# Side-chain swaps in an antibody Fv designed against acyl carrier protein

The target is acyl carrier protein from *Exiguobacterium* sp.

Target sequence: MTKEQILVDVQEAVAEKLGKDVSEITAEKSFKDDLGADSLEVMEMVMDLEDKFDITIEDEDAEKLATVGDVVAYIETKL

Starting Fv, numbered sequentially along each chain: VH: QVQLVQSGAEVKKPGSSVKVSCKASGYDFTSHDISWVRQAPGQGLEYLGIIVPLFDAANYNEKFKGRVTITADKSTSTAYMELSSLRSEDTAVYYCAREDSEDPYTDEGFAVWGQGTMVTVSS VL: DVVMTQSPLSLPVTLGQPASISCRSSQSLLFRNGYDYLYWFQQRPGQSPRRLIYKASTLSSGVPDRFSGSGSGTDFTLKISRVEAEDVGVYYCMQSFKRNHTFGQGTKLEIK

All structures here are modelled, and every effect on binding is a prediction rather than a measurement.

## Ring side chains and the CDR-H1 salt bridge

Step 1 is VH F55→L, in CDR-H2, where the phenylalanine rests against target helix residues A73, Y74 and T77. When this swap is applied, contact with the target is predicted to weaken. The variant cannot be placed reliably, so its contacts are unknown. Leucine is also hydrophobic, but its shorter, branched side chain may cover this stretch of helix less well.

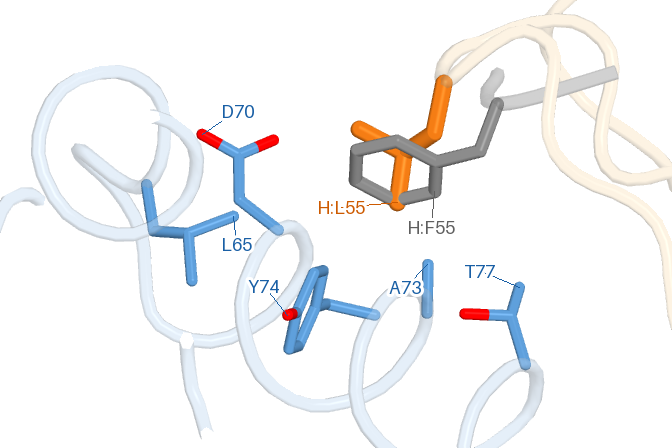
VH F55→L beside target L65, D70, A73, Y74 and T77, with the old side chain in gray, the new one in orange and target residues in blue. Here and below, any dashes link polar atoms that lie close in one sampled model; some don't hold up in repeat predictions, and the text doesn't count them.

Step 2, VL F31→S, replaces a CDR-L1 ring that lies on target Q5 and V8. Our model estimates that the swap diminishes binding. No dependable pose emerges, but a small, polar serine probably leaves the nonpolar surface of target V8 uncovered.

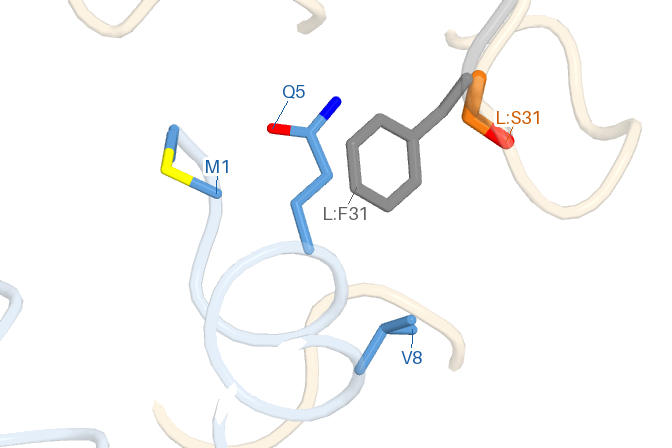
VL F31→S, with the variant laid onto the earlier pose, near target M1, Q5 and V8.

Step 3 is VL F97→L, at a CDR-L3 residue that only grazes target M1, T2 and Q5. Engineered into the running best, this swap is expected to loosen binding. The resulting complex is uncertain, and the ring's light contacts do not explain the loss. It may help to shape its own loop.

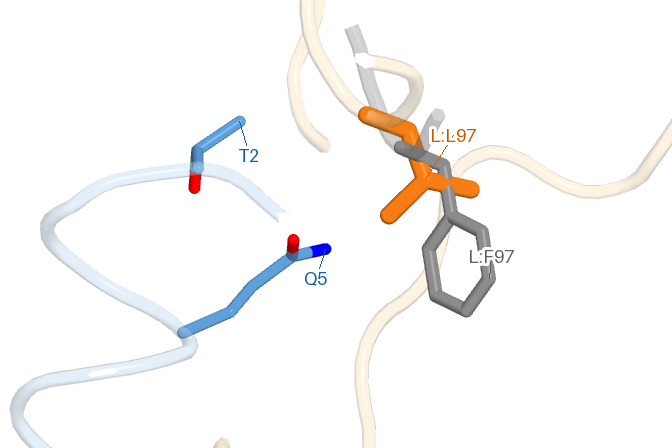
VL F97→L with target T2 and Q5.

Step 4, VH F55→Y, adds a hydroxyl to the ring that meets target A73, Y74 and T77. The computed effect is unfavorable for binding. The tyrosine's position is unresolved; one possibility is that the rigid ring cannot turn to accommodate the extra polar group.

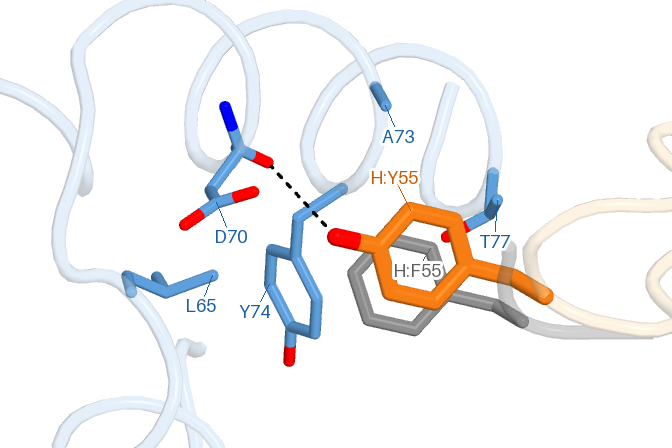
VH F55→Y with target L65, D70, A73, Y74 and T77.

Step 5 is VH P104→S, at a CDR-H3 proline in contact with target E4. Following this swap, the Fv is predicted to bind less tightly. Modelling gives no trustworthy arrangement of the complex. Proline restricts the backbone, so serine may leave the loop too mobile.

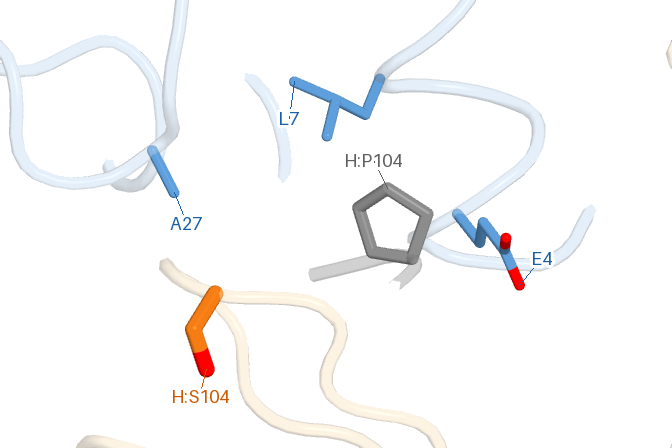
VH P104→S, with the variant superposed on the earlier pose, near target E4, L7 and A27.

Step 6, VH D33→W, changes a CDR-H1 aspartate that forms a salt bridge with target K3 while lying near the like charge of target E76. Where this swap is made, predicted affinity slips. No clear binding mode is found. Losing the salt bridge and adding bulk plausibly cost more than relief from repulsion returns. The starting design remains the running best.

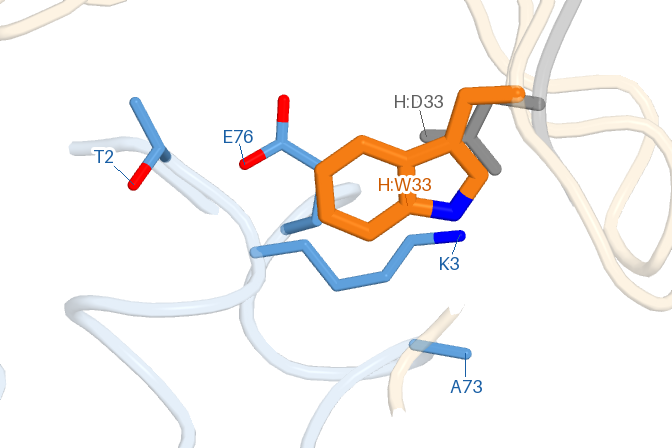
VH D33→W with target T2, K3, A73 and E76.

## Contacts around the target's first helix

Step 7 is VH E108→T, at a CDR-H3 glutamate with no persistent target contact. When it is applied, modelled binding strengthens, and the swap is carried forward. The threonine meets target T2, and contacts shift along the loop. VH Y105 settles against target K3, L7 and A27, while VH E102 leaves target K3 and A27 and VH P104 leaves target E4. Removing a negative charge near an acidic target may help, as may the newly engaged tyrosine.

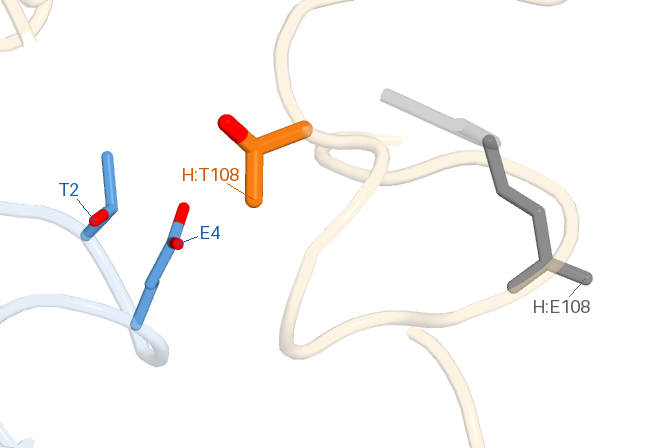
VH E108→T, with the old binder laid onto the new pose, near target T2 and E4.

Step 8, VH T106→N, alters a residue in the same loop that just brushes target E4. The model estimates that binding diminishes. The asparagine holds no lasting contact. VH D100 gains a salt bridge with target K3, but VH Y105 loses target V72, and VL S96 and K98 lose their backbone hydrogen bonds with target M1. These losses appear to outweigh the new charge pair.

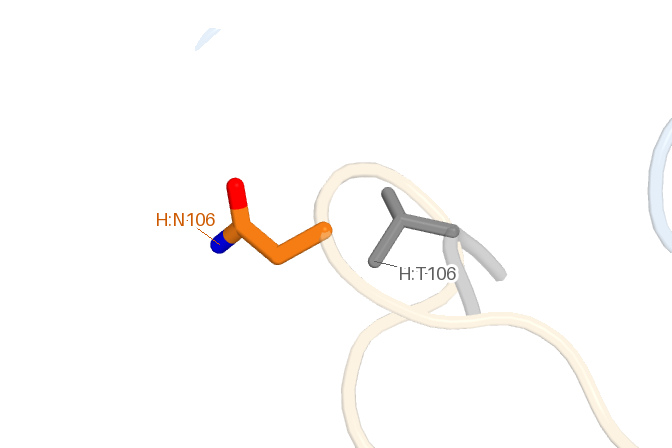
VH T106→N, with the old binder laid onto the new pose and no target residue close enough to draw.

Step 9 is VL F31→A, which trims the side chain lying on target Q5 and V8 to a methyl group. Built into the running best, it is predicted to loosen binding greatly. The variant has no reliable pose. Since both alanine and serine fare poorly, the missing ring is a likelier cause than serine's polarity.

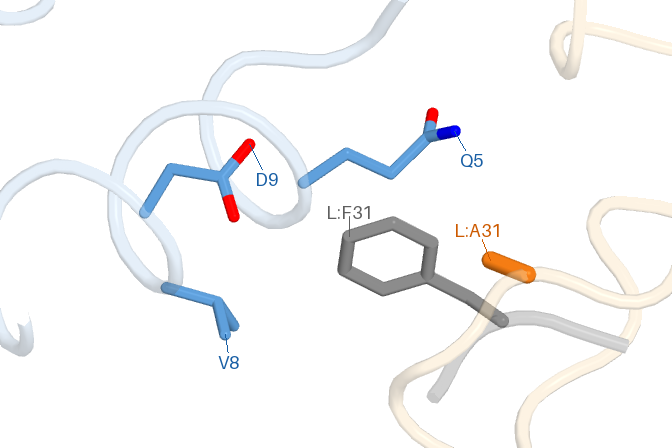
VL F31→A with target Q5, V8 and D9.

Step 10, VH D33→P, returns to the aspartate paired with target K3 and close to target E76. The computed effect is strongly unfavorable for binding. New contacts cannot be assigned with confidence. Like tryptophan, proline removes the charge that pairs with the lysine, and it may also distort the CDR-H1 backbone.

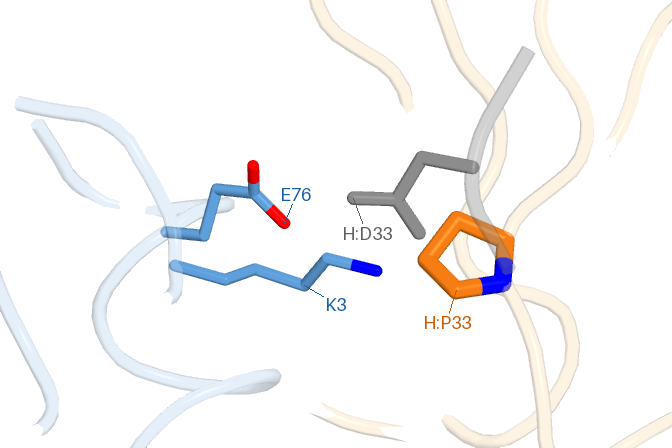
VH D33→P with target K3 and E76.

## CDR-L3 and CDR-H2 at the target's termini and last helix

Step 11 is VL R99→M, at a CDR-L3 arginine that leans on target L79 in the running best. Following this swap, the Fv is predicted to bind far more tightly, and it is kept alongside VH E108→T. The methionine contacts both E76 and L79 of the target. VH D107 also gains contact with target T2 and E4, including a backbone hydrogen bond to the latter, while VL Y37 loses target T2. A flexible, uncharged chain probably suits the leucine and the glutamate's aliphatic stem, even on an acidic protein.

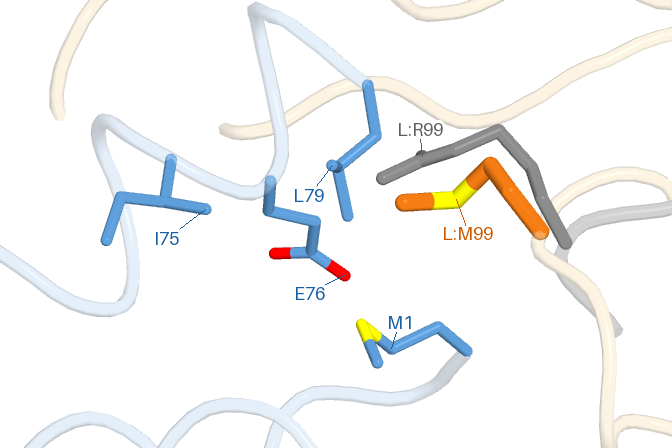
VL R99→M with target M1, I75, E76 and L79.

Step 12, VL S96→L, enlarges a CDR-L3 residue whose backbone hydrogen-bonds to that of target M1. Where this swap is made, predicted affinity is about the same, and the running best keeps serine. The hydrogen bond survives, and both the leucine and VL Y37 gain contact with target T2. The main chain seems to matter more here than the added packing.

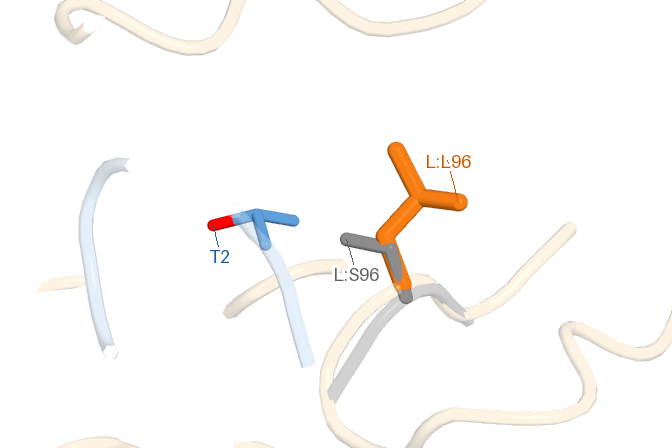
VL S96→L with target T2.

Step 13 is VH A57→K, at a CDR-H2 alanine touching target T77. When it is applied, binding is expected to persist essentially unchanged, so alanine stays. The lysine touches the same threonine and forms no salt bridge, which suggests that an unpaired positive charge adds little.

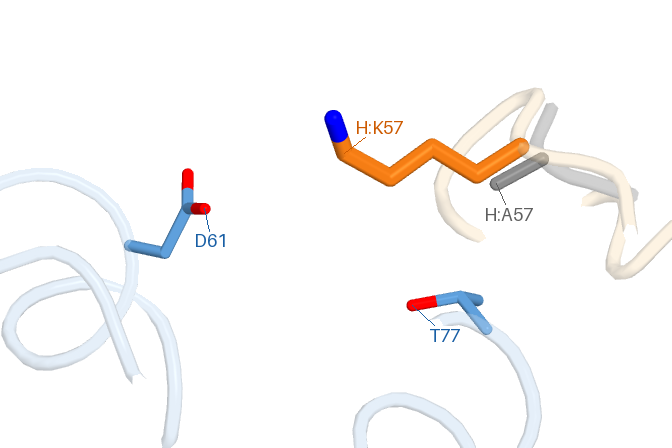
VH A57→K with target D61 and T77.

Step 14, VH F55→M, replaces the ring that now sits on target L65, A73 and Y74. Our model estimates that the swap boosts binding, and it joins the running best. Methionine retains those contacts and adds target D70 and T77. Elsewhere, VH T108 and VL Y37 regain target T2, while VH D107 gives up target T2 and E4. An unbranched, flexible chain may follow the helix surface better than leucine or either ring, although leucine and tyrosine were tried only in the starting design.

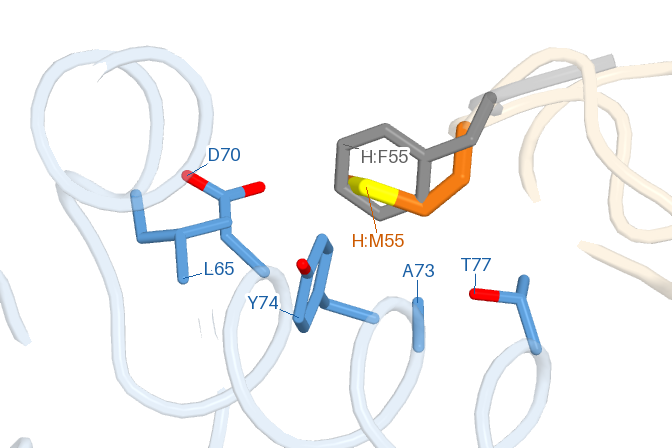
VH F55→M with target L65, D70, A73, Y74 and T77.

## Loops facing the target's N-terminal segment

Step 15 is VL F31→Y, adding a hydroxyl to the ring on target Q5 and V8. Engineered into the running best, it roughly preserves predicted binding and is not adopted. Tyrosine keeps both contacts and hydrogen-bonds to target D9. VH Y105 reaches target G69 and VH D107 re-engages target T2 and E4, but VH T108 and VL Y37 lose target T2. Taken with serine and alanine, this points to the ring as the useful feature.

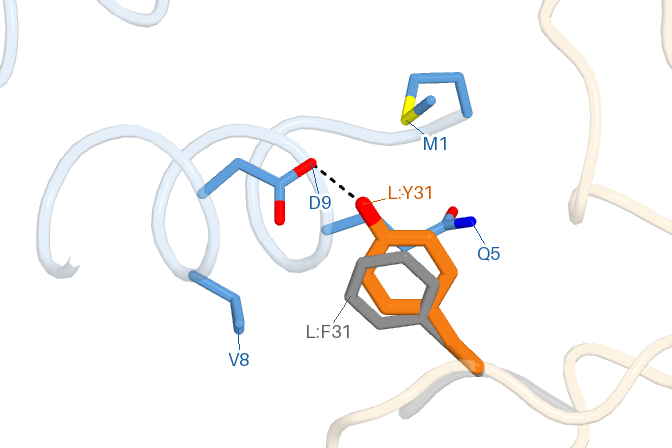
VL F31→Y with target M1, Q5, V8 and D9.

Step 16, VL K98→G, removes the side chain from a CDR-L3 residue that shares a backbone hydrogen bond with target M1. The modelled effect is unfavorable for binding. That bond remains, but neighboring VL M99 loses contact with target M1 and E76. Glycine's flexibility may unsettle the loop that positions the methionine.

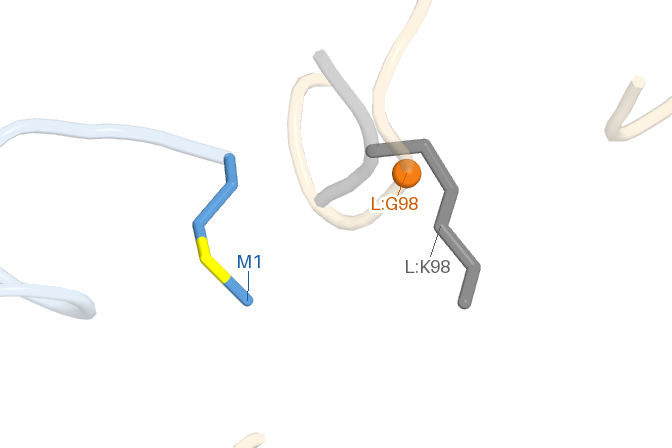
VL K98→G with target M1.

Step 17 is VH Y105→K, at the CDR-H3 tyrosine nestled among target K3, L7, A27 and V72. Following this swap, the Fv is predicted to bind much less tightly. The lysine finds no stable contact, and VH T108 loses target T2, although VH P104 regains target E4. A positive charge is probably a poor match for a largely nonpolar patch bordered by the target's own lysine.

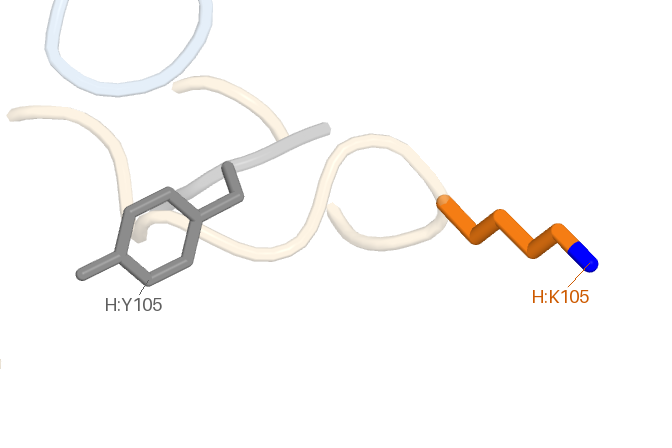
VH Y105→K, with the old binder laid onto the new pose and no target residue near enough to show.

## The interface as a whole

The overall best design carries VH F55→M/VH E108→T/VL R99→M. It is predicted to bind far better than the starting Fv, and its interface is modelled with confidence.

Best design: VH: QVQLVQSGAEVKKPGSSVKVSCKASGYDFTSHDISWVRQAPGQGLEYLGIIVPLMDAANYNEKFKGRVTITADKSTSTAYMELSSLRSEDTAVYYCAREDSEDPYTDTGFAVWGQGTMVTVSS VL: DVVMTQSPLSLPVTLGQPASISCRSSQSLLFRNGYDYLYWFQQRPGQSPRRLIYKASTLSSGVPDRFSGSGSGTDFTLKISRVEAEDVGVYYCMQSFKMNHTFGQGTKLEIK

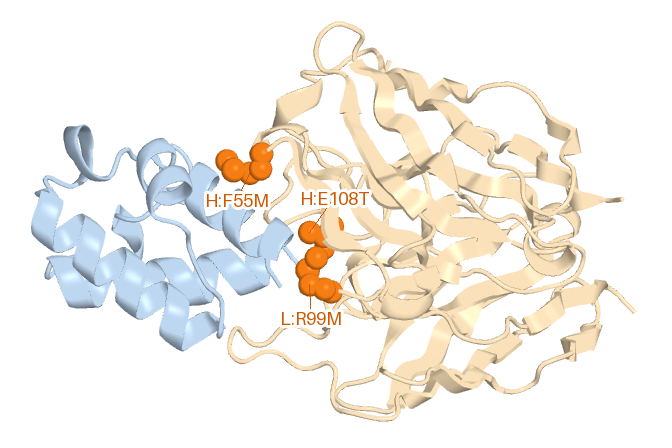
The whole final complex, with the target in pale blue, the binder in pale orange and the side chains that differ from the start as orange spheres.

The predictions favor aromatic rings along the target's first helix: tyrosine at VH 105 against target K3, L7, A27 and V72, and phenylalanine or tyrosine at VL 31 over target Q5 and V8. Toward the target's last helix and termini, they favor methionine at VH 55 and VL 99. Beside target T2, neutral threonine is preferred to glutamate at VH 108.

Charges appear most useful where they have a partner, as VH D33 does in target K3. The modelled complex also pairs VL R32 with target D9 and E12, and VL K55 with target E4, though no swap tests these. VL residues 96 to 98 hold target M1 through the backbone, and the predictions favor retaining VL F97 and K98 there, along with VH P104 and T106 in CDR-H3.

The changes to avoid, on these predictions, are small residues at VL 31, leucine or tyrosine at VH 55, lysine at VH 105, loss of the aspartate at VH 33, and swaps likely to slacken the contact loops. Extra bulk at VL 96 or a positive charge at VH 57 is tolerated but brings no clear predicted gain.